# Fitting a nanobody to a charged face of IPSP

A surface rich in charged side chains poses a chemical problem: water already solvates those groups well, so a binder must compensate for the water it displaces. This site on the metal-independent phosphoserine phosphatase (IPSP) of Arabidopsis thaliana mixes aspartates, glutamates and lysines with a few hydrophobic residues. All structures and binding effects described here come from computation, not from experiments.

Target sequence: MGHEWIDAEREFKWSEDVKVESEVTEIVLVRHGETTWNAAGRIQGQIESDLNEVGLKQAVAIAERLGKEERPVAVYSSDLKRAKDTALMIAKTCFCPEVIEVPDLKERHVGSLQGLYWKEGAEKEPEAYSAFFSSQNDLEIPGGGESFDQLADRSMDALEQIAKKHKGERVIVVTHGGVLRAIYLRITQASSAGKLLNASVNVVHLRDQKWIIDSWSDVSHLSSVGFLQRGFDGDAKP

Starting nanobody (VHH) sequence: EVQLVESGGGVVQPGGSLRLSCAASGFTFSDWALYWYRQAAGIERELIASIYIGGSTNYVDSVKGRFTISRDNSENTMYLQMNSLRAEDTGLYYCAKTRWRVYDSSGHTTEYFDYWGQGTLVTVSS

Predicted complex (target, then binder):
Amino acid sequence: MGHEWIDAEREFKWSEDVKVESEVTEIVLVRHGETTWNAAGRIQGQIESDLNEVGLKQAVAIAERLGKEERPVAVYSSDLKRAKDTALMIAKTCFCPEVIEVPDLKERHVGSLQGLYWKEGAEKEPEAYSAFFSSQNDLEIPGGGESFDQLADRSMDALEQIAKKHKGERVIVVTHGGVLRAIYLRITQASSAGKLLNASVNVVHLRDQKWIIDSWSDVSHLSSVGFLQRGFDGDAKP
Amino acid sequence: EVQLVESGGGVVQPGGSLRLSCAASGFTFSDWALYWYRQAAGIERELIASIYIGGSTNYVDSVKGRFTISRDNSENTMYLQMNSLRAEDTGLYYCAKTRWRVYDSSGHTTEYFDYWGQGTLVTVSS
Repeated sequence: MGHEWIDAEREFKWSEDVKVESEVTEIVLVRHGETTWNAAGRIQGQIESDLNEVGLKQAVAIAERLGKEERPVAVYSSDLKRAKDTALMIAKTCFCPEVIEVPDLKERHVGSLQGLYWKEGAEKEPEAYSAFFSSQNDLEIPGGGESFDQLADRSMDALEQIAKKHKGERVIVVTHGGVLRAIYLRITQASSAGKLLNASVNVVHLRDQKWIIDSWSDVSHLSSVGFLQRGFDGDAKP
Repeated sequence: EVQLVESGGGVVQPGGSLRLSCAASGFTFSDWALYWYRQAAGIERELIASIYIGGSTNYVDSVKGRFTISRDNSENTMYLQMNSLRAEDTGLYYCAKTRWRVYDSSGHTTEYFDYWGQGTLVTVSS
């Protein structure tokens, strides 16, 4: 506690209530609010799309919820505008004057699928469509797209770097459905992350160098605003 | 103190090859993703290759298939093998540990880098 000594008895680590190895880092992962392309069923990947009116209201709702919880020490985002705009709303309400942009948290590059409507992907870009849903984790999506392994490695590396800067602290990280899916699957080794809903809250903990899912896909703060029921549905077959 | 030191630059003809090295110290090398950037005259630094802890690599389209990033955790060294070099590959090459930026509610952005090397010059000319 070199920064805050509230109590005269406590600079020493031998209190029976304090154990160095039991320190928990909490990262609150947020999927950005709804965009115009989300509502249209259009594939974004790394193409920019703005928060729509619902998405802006979702950003307010999640900021209000997080503003009532324990204050985070920092707010992070991907470098895509939809994530940055959501993160700015959270930062304002949580009294974090600045947001830290992390490029490795940007959405998966999905190659030649980017810009297409989901309903037309299989017809117009069958190889890219097949690659996106493939269980082959090292298969890059045609058109400059990333494999699952490329996405997951950069997502987990970014998460680890953030956690290293914030041992024992709470931070907010605003990112994307593909990134959240990759993080979940790497932590749990499950076959599916479920639906990743816009403006959902997803909480992970790092304790003793082990990642644990505390809660996932929580949209309880969105009851009056609403959300797209389909969510991010990028799970590959088992 | 964290240090990143690039080496291996030089003058080479089009179609030639070079191997750059980035020697690192002052941090736990194996715990970090690492990056190669290049900077041509009058242009901002461009990320060209990444290597992650899990072993995946990524490349910008202009170097994909020609450049290979690799790392040796036992030697605390990252490499960039550059083949089929072109005139447009001329520039200063930097290795980096992290590139994060800070922005505020007024839209003001400042760059926030963990660490950069001093760069090594690659000149591709006939």

Residues are numbered sequentially along each chain, without an antibody numbering scheme. Each variant is made from, and compared with, the parent sequence, meaning the best design up to that point.

## CDR2 and CDR3 at the target surface

S56N replaces a CDR2 serine that hydrogen-bonds to the target's Asp153 and the backbone of Asp149, while resting against Gln150. Predicted affinity falls sharply. Asparagine keeps the bonds to Asp153 but loses the one to Asp149, and some CDR3 contacts rearrange. A small hydroxyl probably fits against this helix in a way that a larger amide cannot.

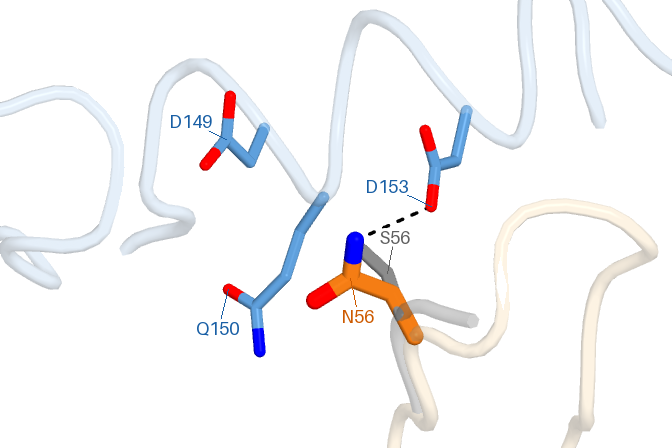
S56N beside target Asp149, Gln150 and Asp153, with the old side chain gray, the new one orange and target residues blue. In every panel, a dashed line is a polar contact in that particular model; the description keeps to bonds found in a majority of the models.

In CDR3, R99Y exchanges an arginine that only grazes target Pro103. Predicted affinity is essentially unchanged, and the parent sequence stays. Tyrosine makes the same marginal contact, which suggests that neither side chain contributes much in this setting.

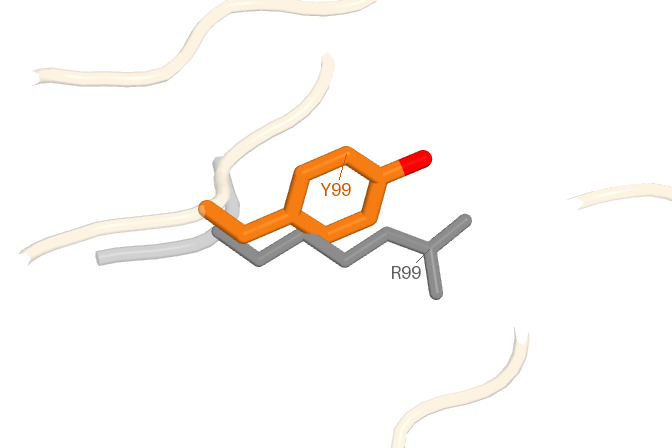
R99Y in CDR3, with no target residue near enough to be drawn.

## CDR1 and CDR2 along the Asp157–Gln161 helix

W32Y swaps one aromatic residue for another in CDR1, where tryptophan lies against target Gln161. Predicted affinity rises, and this variant becomes the parent sequence.

Tyr32 also lies against Gln161. Elsewhere, binder Thr110 gains a hydrogen bond to target Glu98, while binder Tyr52 loses contact with target Asp104 and Asp157. The smaller ring may be easier to accommodate, but the contacts give no clear explanation.

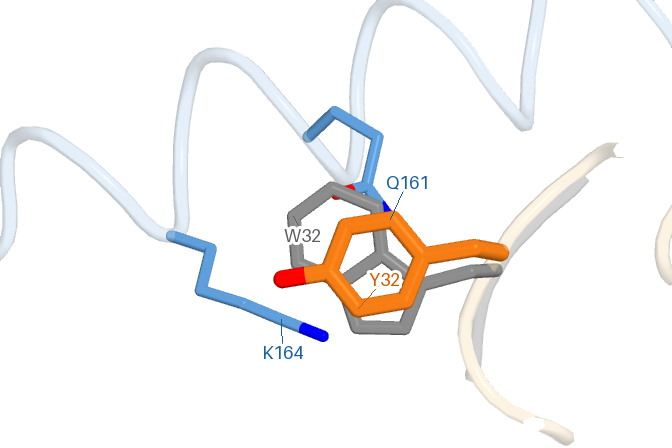
W32Y beside target Gln161 and Lys164.

Binder Ile53, in CDR2, presses against target Asp157 and hydrogen-bonds to it through the backbone. With I53Q, predicted affinity falls. Glutamine preserves the backbone bond but loses the packing, so it may bring a flexible polar group to the interface without giving it a partner.

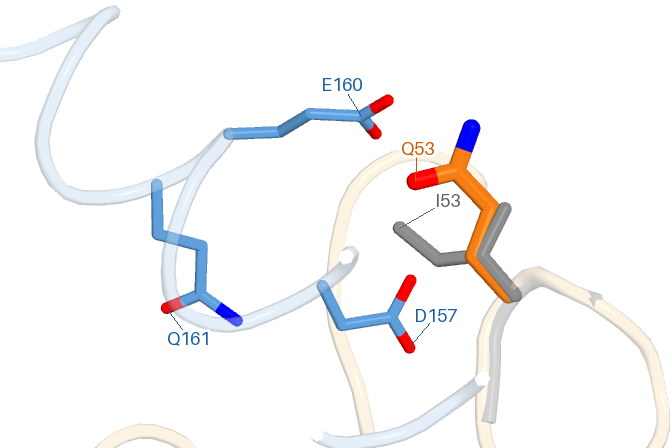
I53Q with target Asp157, Glu160 and Gln161.

I53H puts a ring in place of the same isoleucine on target Asp157. Predicted affinity holds about level, so isoleucine stays. Histidine likewise keeps only the backbone bond, though binder Tyr32 gains a hydrogen bond to target Gln161. That may offer some compensation, but the direct contacts do not separate histidine from glutamine.

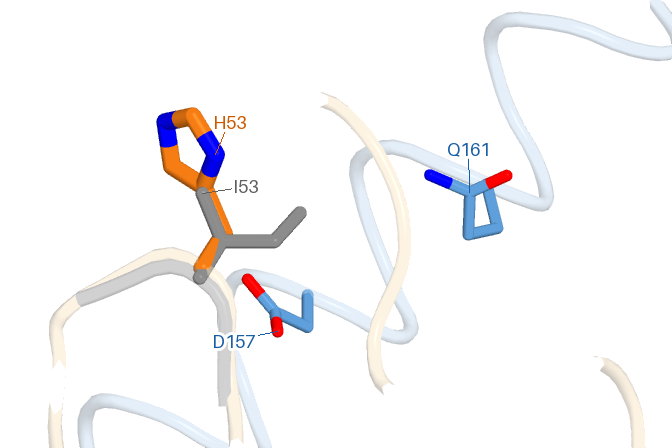
I53H with target Asp157 and Gln161.

## The CDR3 edge and the target's aspartates

D104S changes the binder's own Asp104, a CDR3 residue that just brushes target Leu88 and Pro97. Predicted affinity falls. Serine sits just as lightly on those residues, leaving the result without a local explanation. The hydrogen bond from binder Thr110 to target Glu98 disappears, so an effect on loop shape is possible.

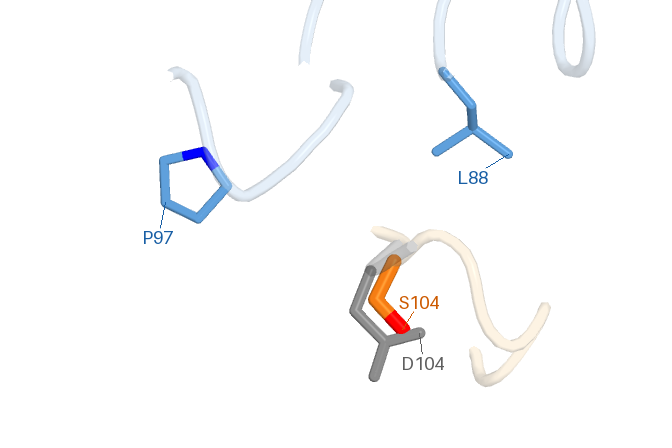
Binder substitution D104S near target Leu88 and Pro97.

The target has an Asp104 too, and binder Tyr35 in CDR1 both touches it and hydrogen-bonds to it. Y35E turns this tyrosine into glutamate. Predicted affinity falls steeply. The complex cannot be modelled reliably, so no new contacts can be described. A likely cause is that a hydrogen-bond donor gives way to a negative charge near another carboxylate.

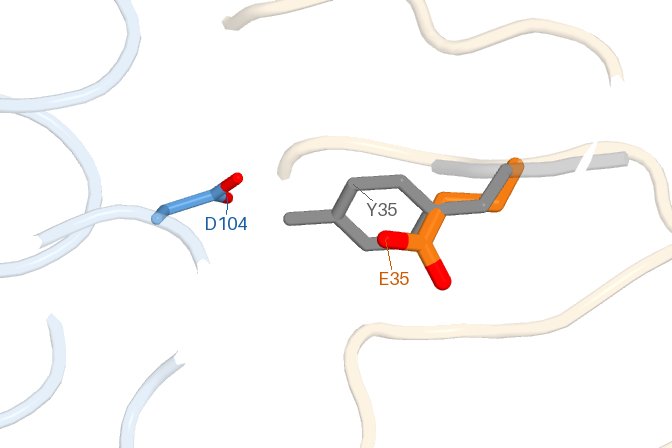
Y35E with target Asp104.

I53R returns to the CDR2 isoleucine that rests on target Asp157. Predicted affinity rises slightly, and Arg53 joins Tyr32 in the parent sequence.

Arginine keeps the backbone bond, lies along target Asp157 and Glu160, and forms a salt bridge with Asp157. It appears to supply the packing that glutamine and histidine lack, together with a complementary charge. The cost of taking water away from charged groups may keep the gain small.

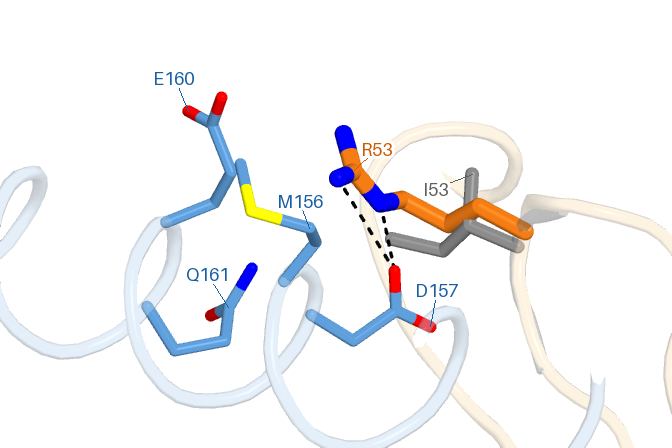
I53R among target Met156, Asp157, Glu160 and Gln161.

## The base of CDR3 and neighboring CDR1

T98K places lysine at the base of CDR3, where threonine has no consistent contact with the target. Predicted affinity falls. Lysine only skims target Gln161, and the salt bridges from binder Arg53 to target Asp157 and from binder Lys64 to target Glu140 are lost. A positive charge may be poorly suited to this end of the target helix, which carries Lys164 and Lys165.

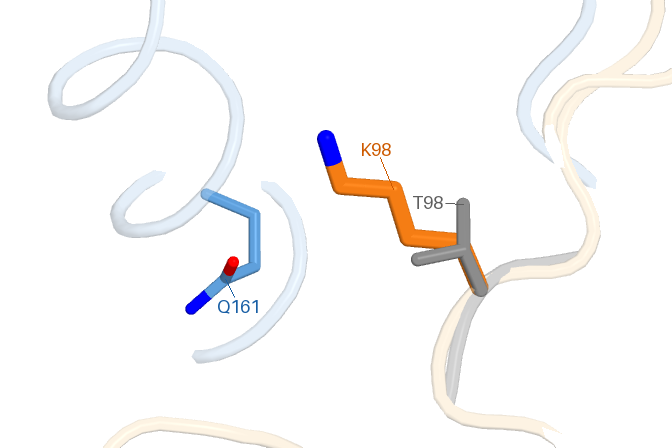
T98K near target Gln161.

Y35N substitutes a neutral amide for the tyrosine that hydrogen-bonds to target Asp104. The result is a large fall in predicted affinity. Asn35 makes no lasting target contact, and binder Arg99 loses a salt bridge that it forms with target Asp104 in the current parent sequence. Since asparagine is uncharged, repulsion cannot be the whole story at position 35, and the reach and bulk of tyrosine probably matter.

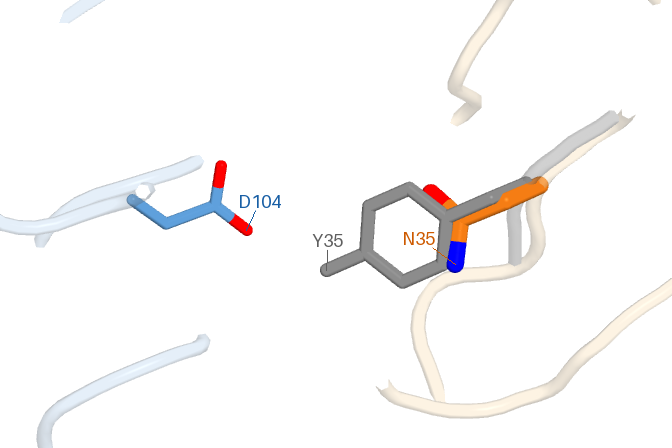
Y35N with target Asp104.

T98E gives an acidic side chain to the CDR3 position where threonine lacks a steady target partner. Predicted affinity rises, and the substitution is carried forward.

Binder Glu98 forms a salt bridge with target Lys165, and binder Tyr112 now settles against that lysine. The opposite outcomes for lysine and glutamate, made from the same parent sequence, suggest that the sign of the charge matters here. Even a largely acidic site can have a corner that favors an acid on the binder.

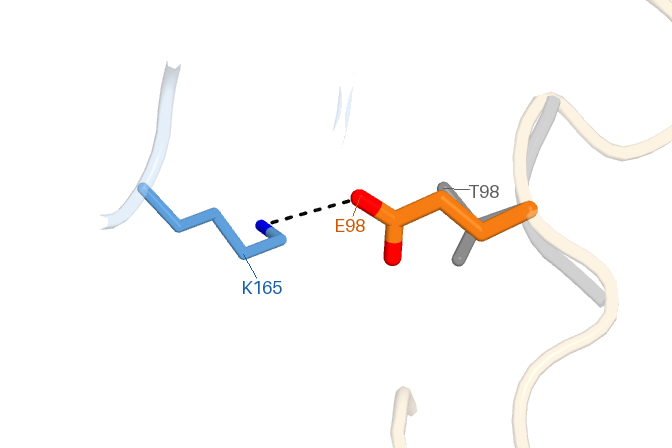
T98E beside target Lys165.

## Across the helices and the exposed strand

R53G removes the CDR2 side chain that pairs with target Asp157 and leans on Glu160. Predicted affinity falls markedly. Only the backbone bond to Asp157 survives at this position. Every residue tried here makes that bond, so the loss more likely reflects the missing side-chain contacts and the extra freedom that glycine gives a loop.

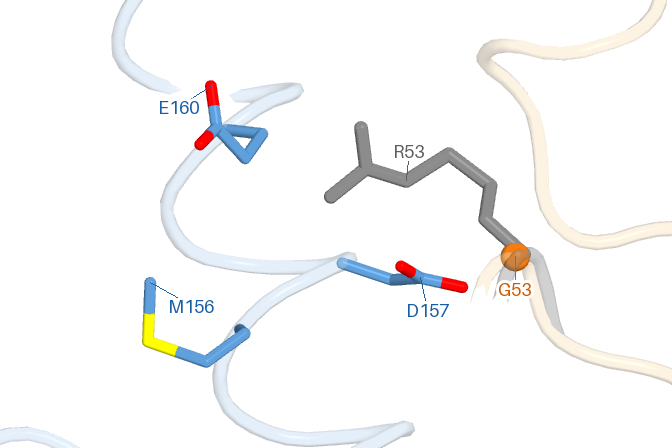
R53G with target Met156, Asp157 and Glu160.

Y103Q replaces a CDR3 tyrosine nestled among target Lys84, Leu88, Val99 and Glu101. Its hydroxyl bonds to target Ser77 and the backbone of Lys84, while its own backbone pairs with that of Val99. Predicted affinity probably falls, although this result is uncertain, and tyrosine is retained.

Glutamine makes only a glancing contact with target Glu98, and binder Tyr112 loses its packing against target Ile100 and Lys165. The ring may help seat CDR3 along the target strand.

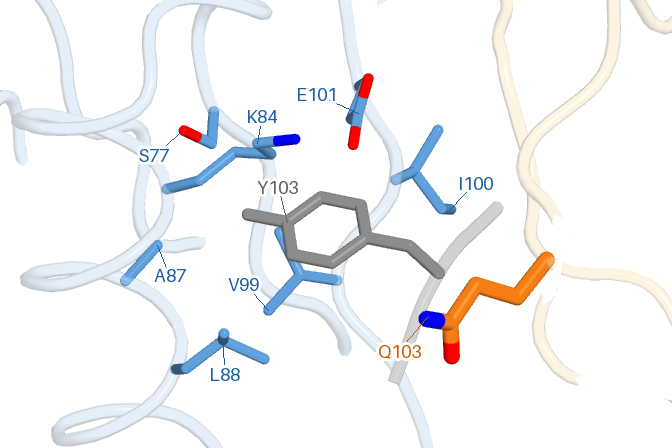
Y103Q with target Ser77, Lys84, Ala87, Leu88, Val99, Ile100 and Glu101.

Y35D puts aspartate in place of the CDR1 tyrosine bonded to target Asp104. Predicted affinity falls far below that of the parent sequence. Asp35 finds no stable target partner, and binder Tyr52 also loses its hold on target Asp104. As with glutamate and asparagine, a shorter side chain seems unable to stand in for the phenol, and like charges may add to the penalty.

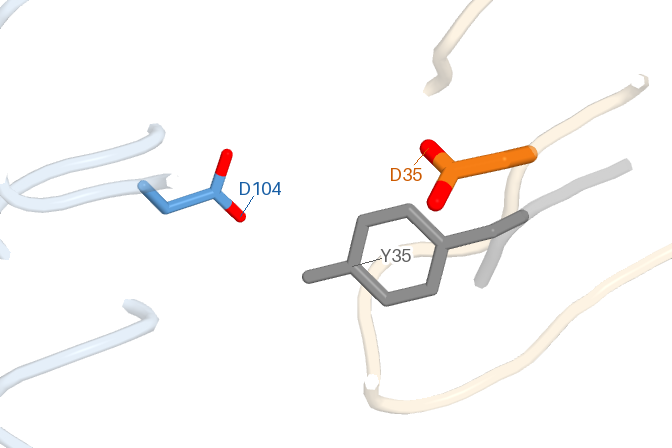
Y35D with target Asp104.

## The interface as a whole

The best design in the series combines W32Y, I53R and T98E. Its predicted affinity is far higher than that of the starting nanobody, and its interface is modelled with confidence.

Final sequence: EVQLVESGGGVVQPGGSLRLSCAASGFTFSDYALYWYRQAAGIERELIASIYRGGSTNYVDSVKGRFTISRDNSENTMYLQMNSLRAEDTGLYYCAKERWRVYDSSGHTTEYFDYWGQGTLVTVSS

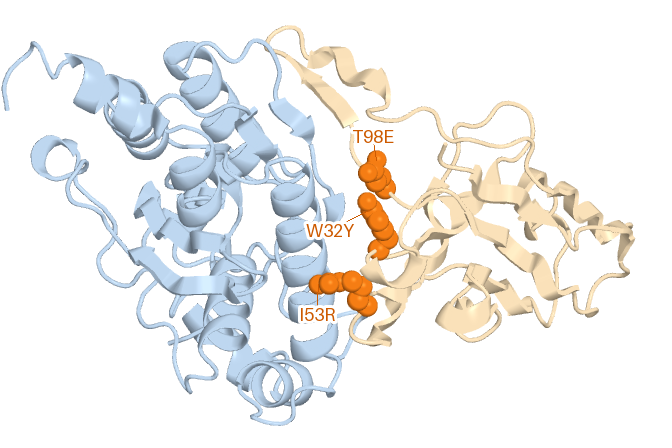
The final complex, with the target pale blue, the binder pale orange and the side chains from W32Y, I53R and T98E as orange spheres.

The predictions favor matching charge locally. Binder position 98 does best with glutamate facing target Lys165, while position 53 modestly prefers arginine against target Asp157 and Glu160. They also favor polar groups of suitable reach: Tyr35 for target Asp104, and the compact Ser56 for target Asp149 and Asp153. Tyrosine is preferred to tryptophan at position 32, and is probably worth keeping at position 103.

Binder Tyr52 and Trp100 also carry much of the modelled interface, the first among the target's aspartates and the second on a patch that includes target Tyr76, Ile100, Val102 and Ile162, though no variant tests either. In the binder, the predictions argue most strongly against acids or asparagine at 35, asparagine at 56 and glycine at 53. They also disfavor glutamine at 53, lysine at 98 and serine at 104, the last a reminder that a residue with little target contact is not necessarily free to change.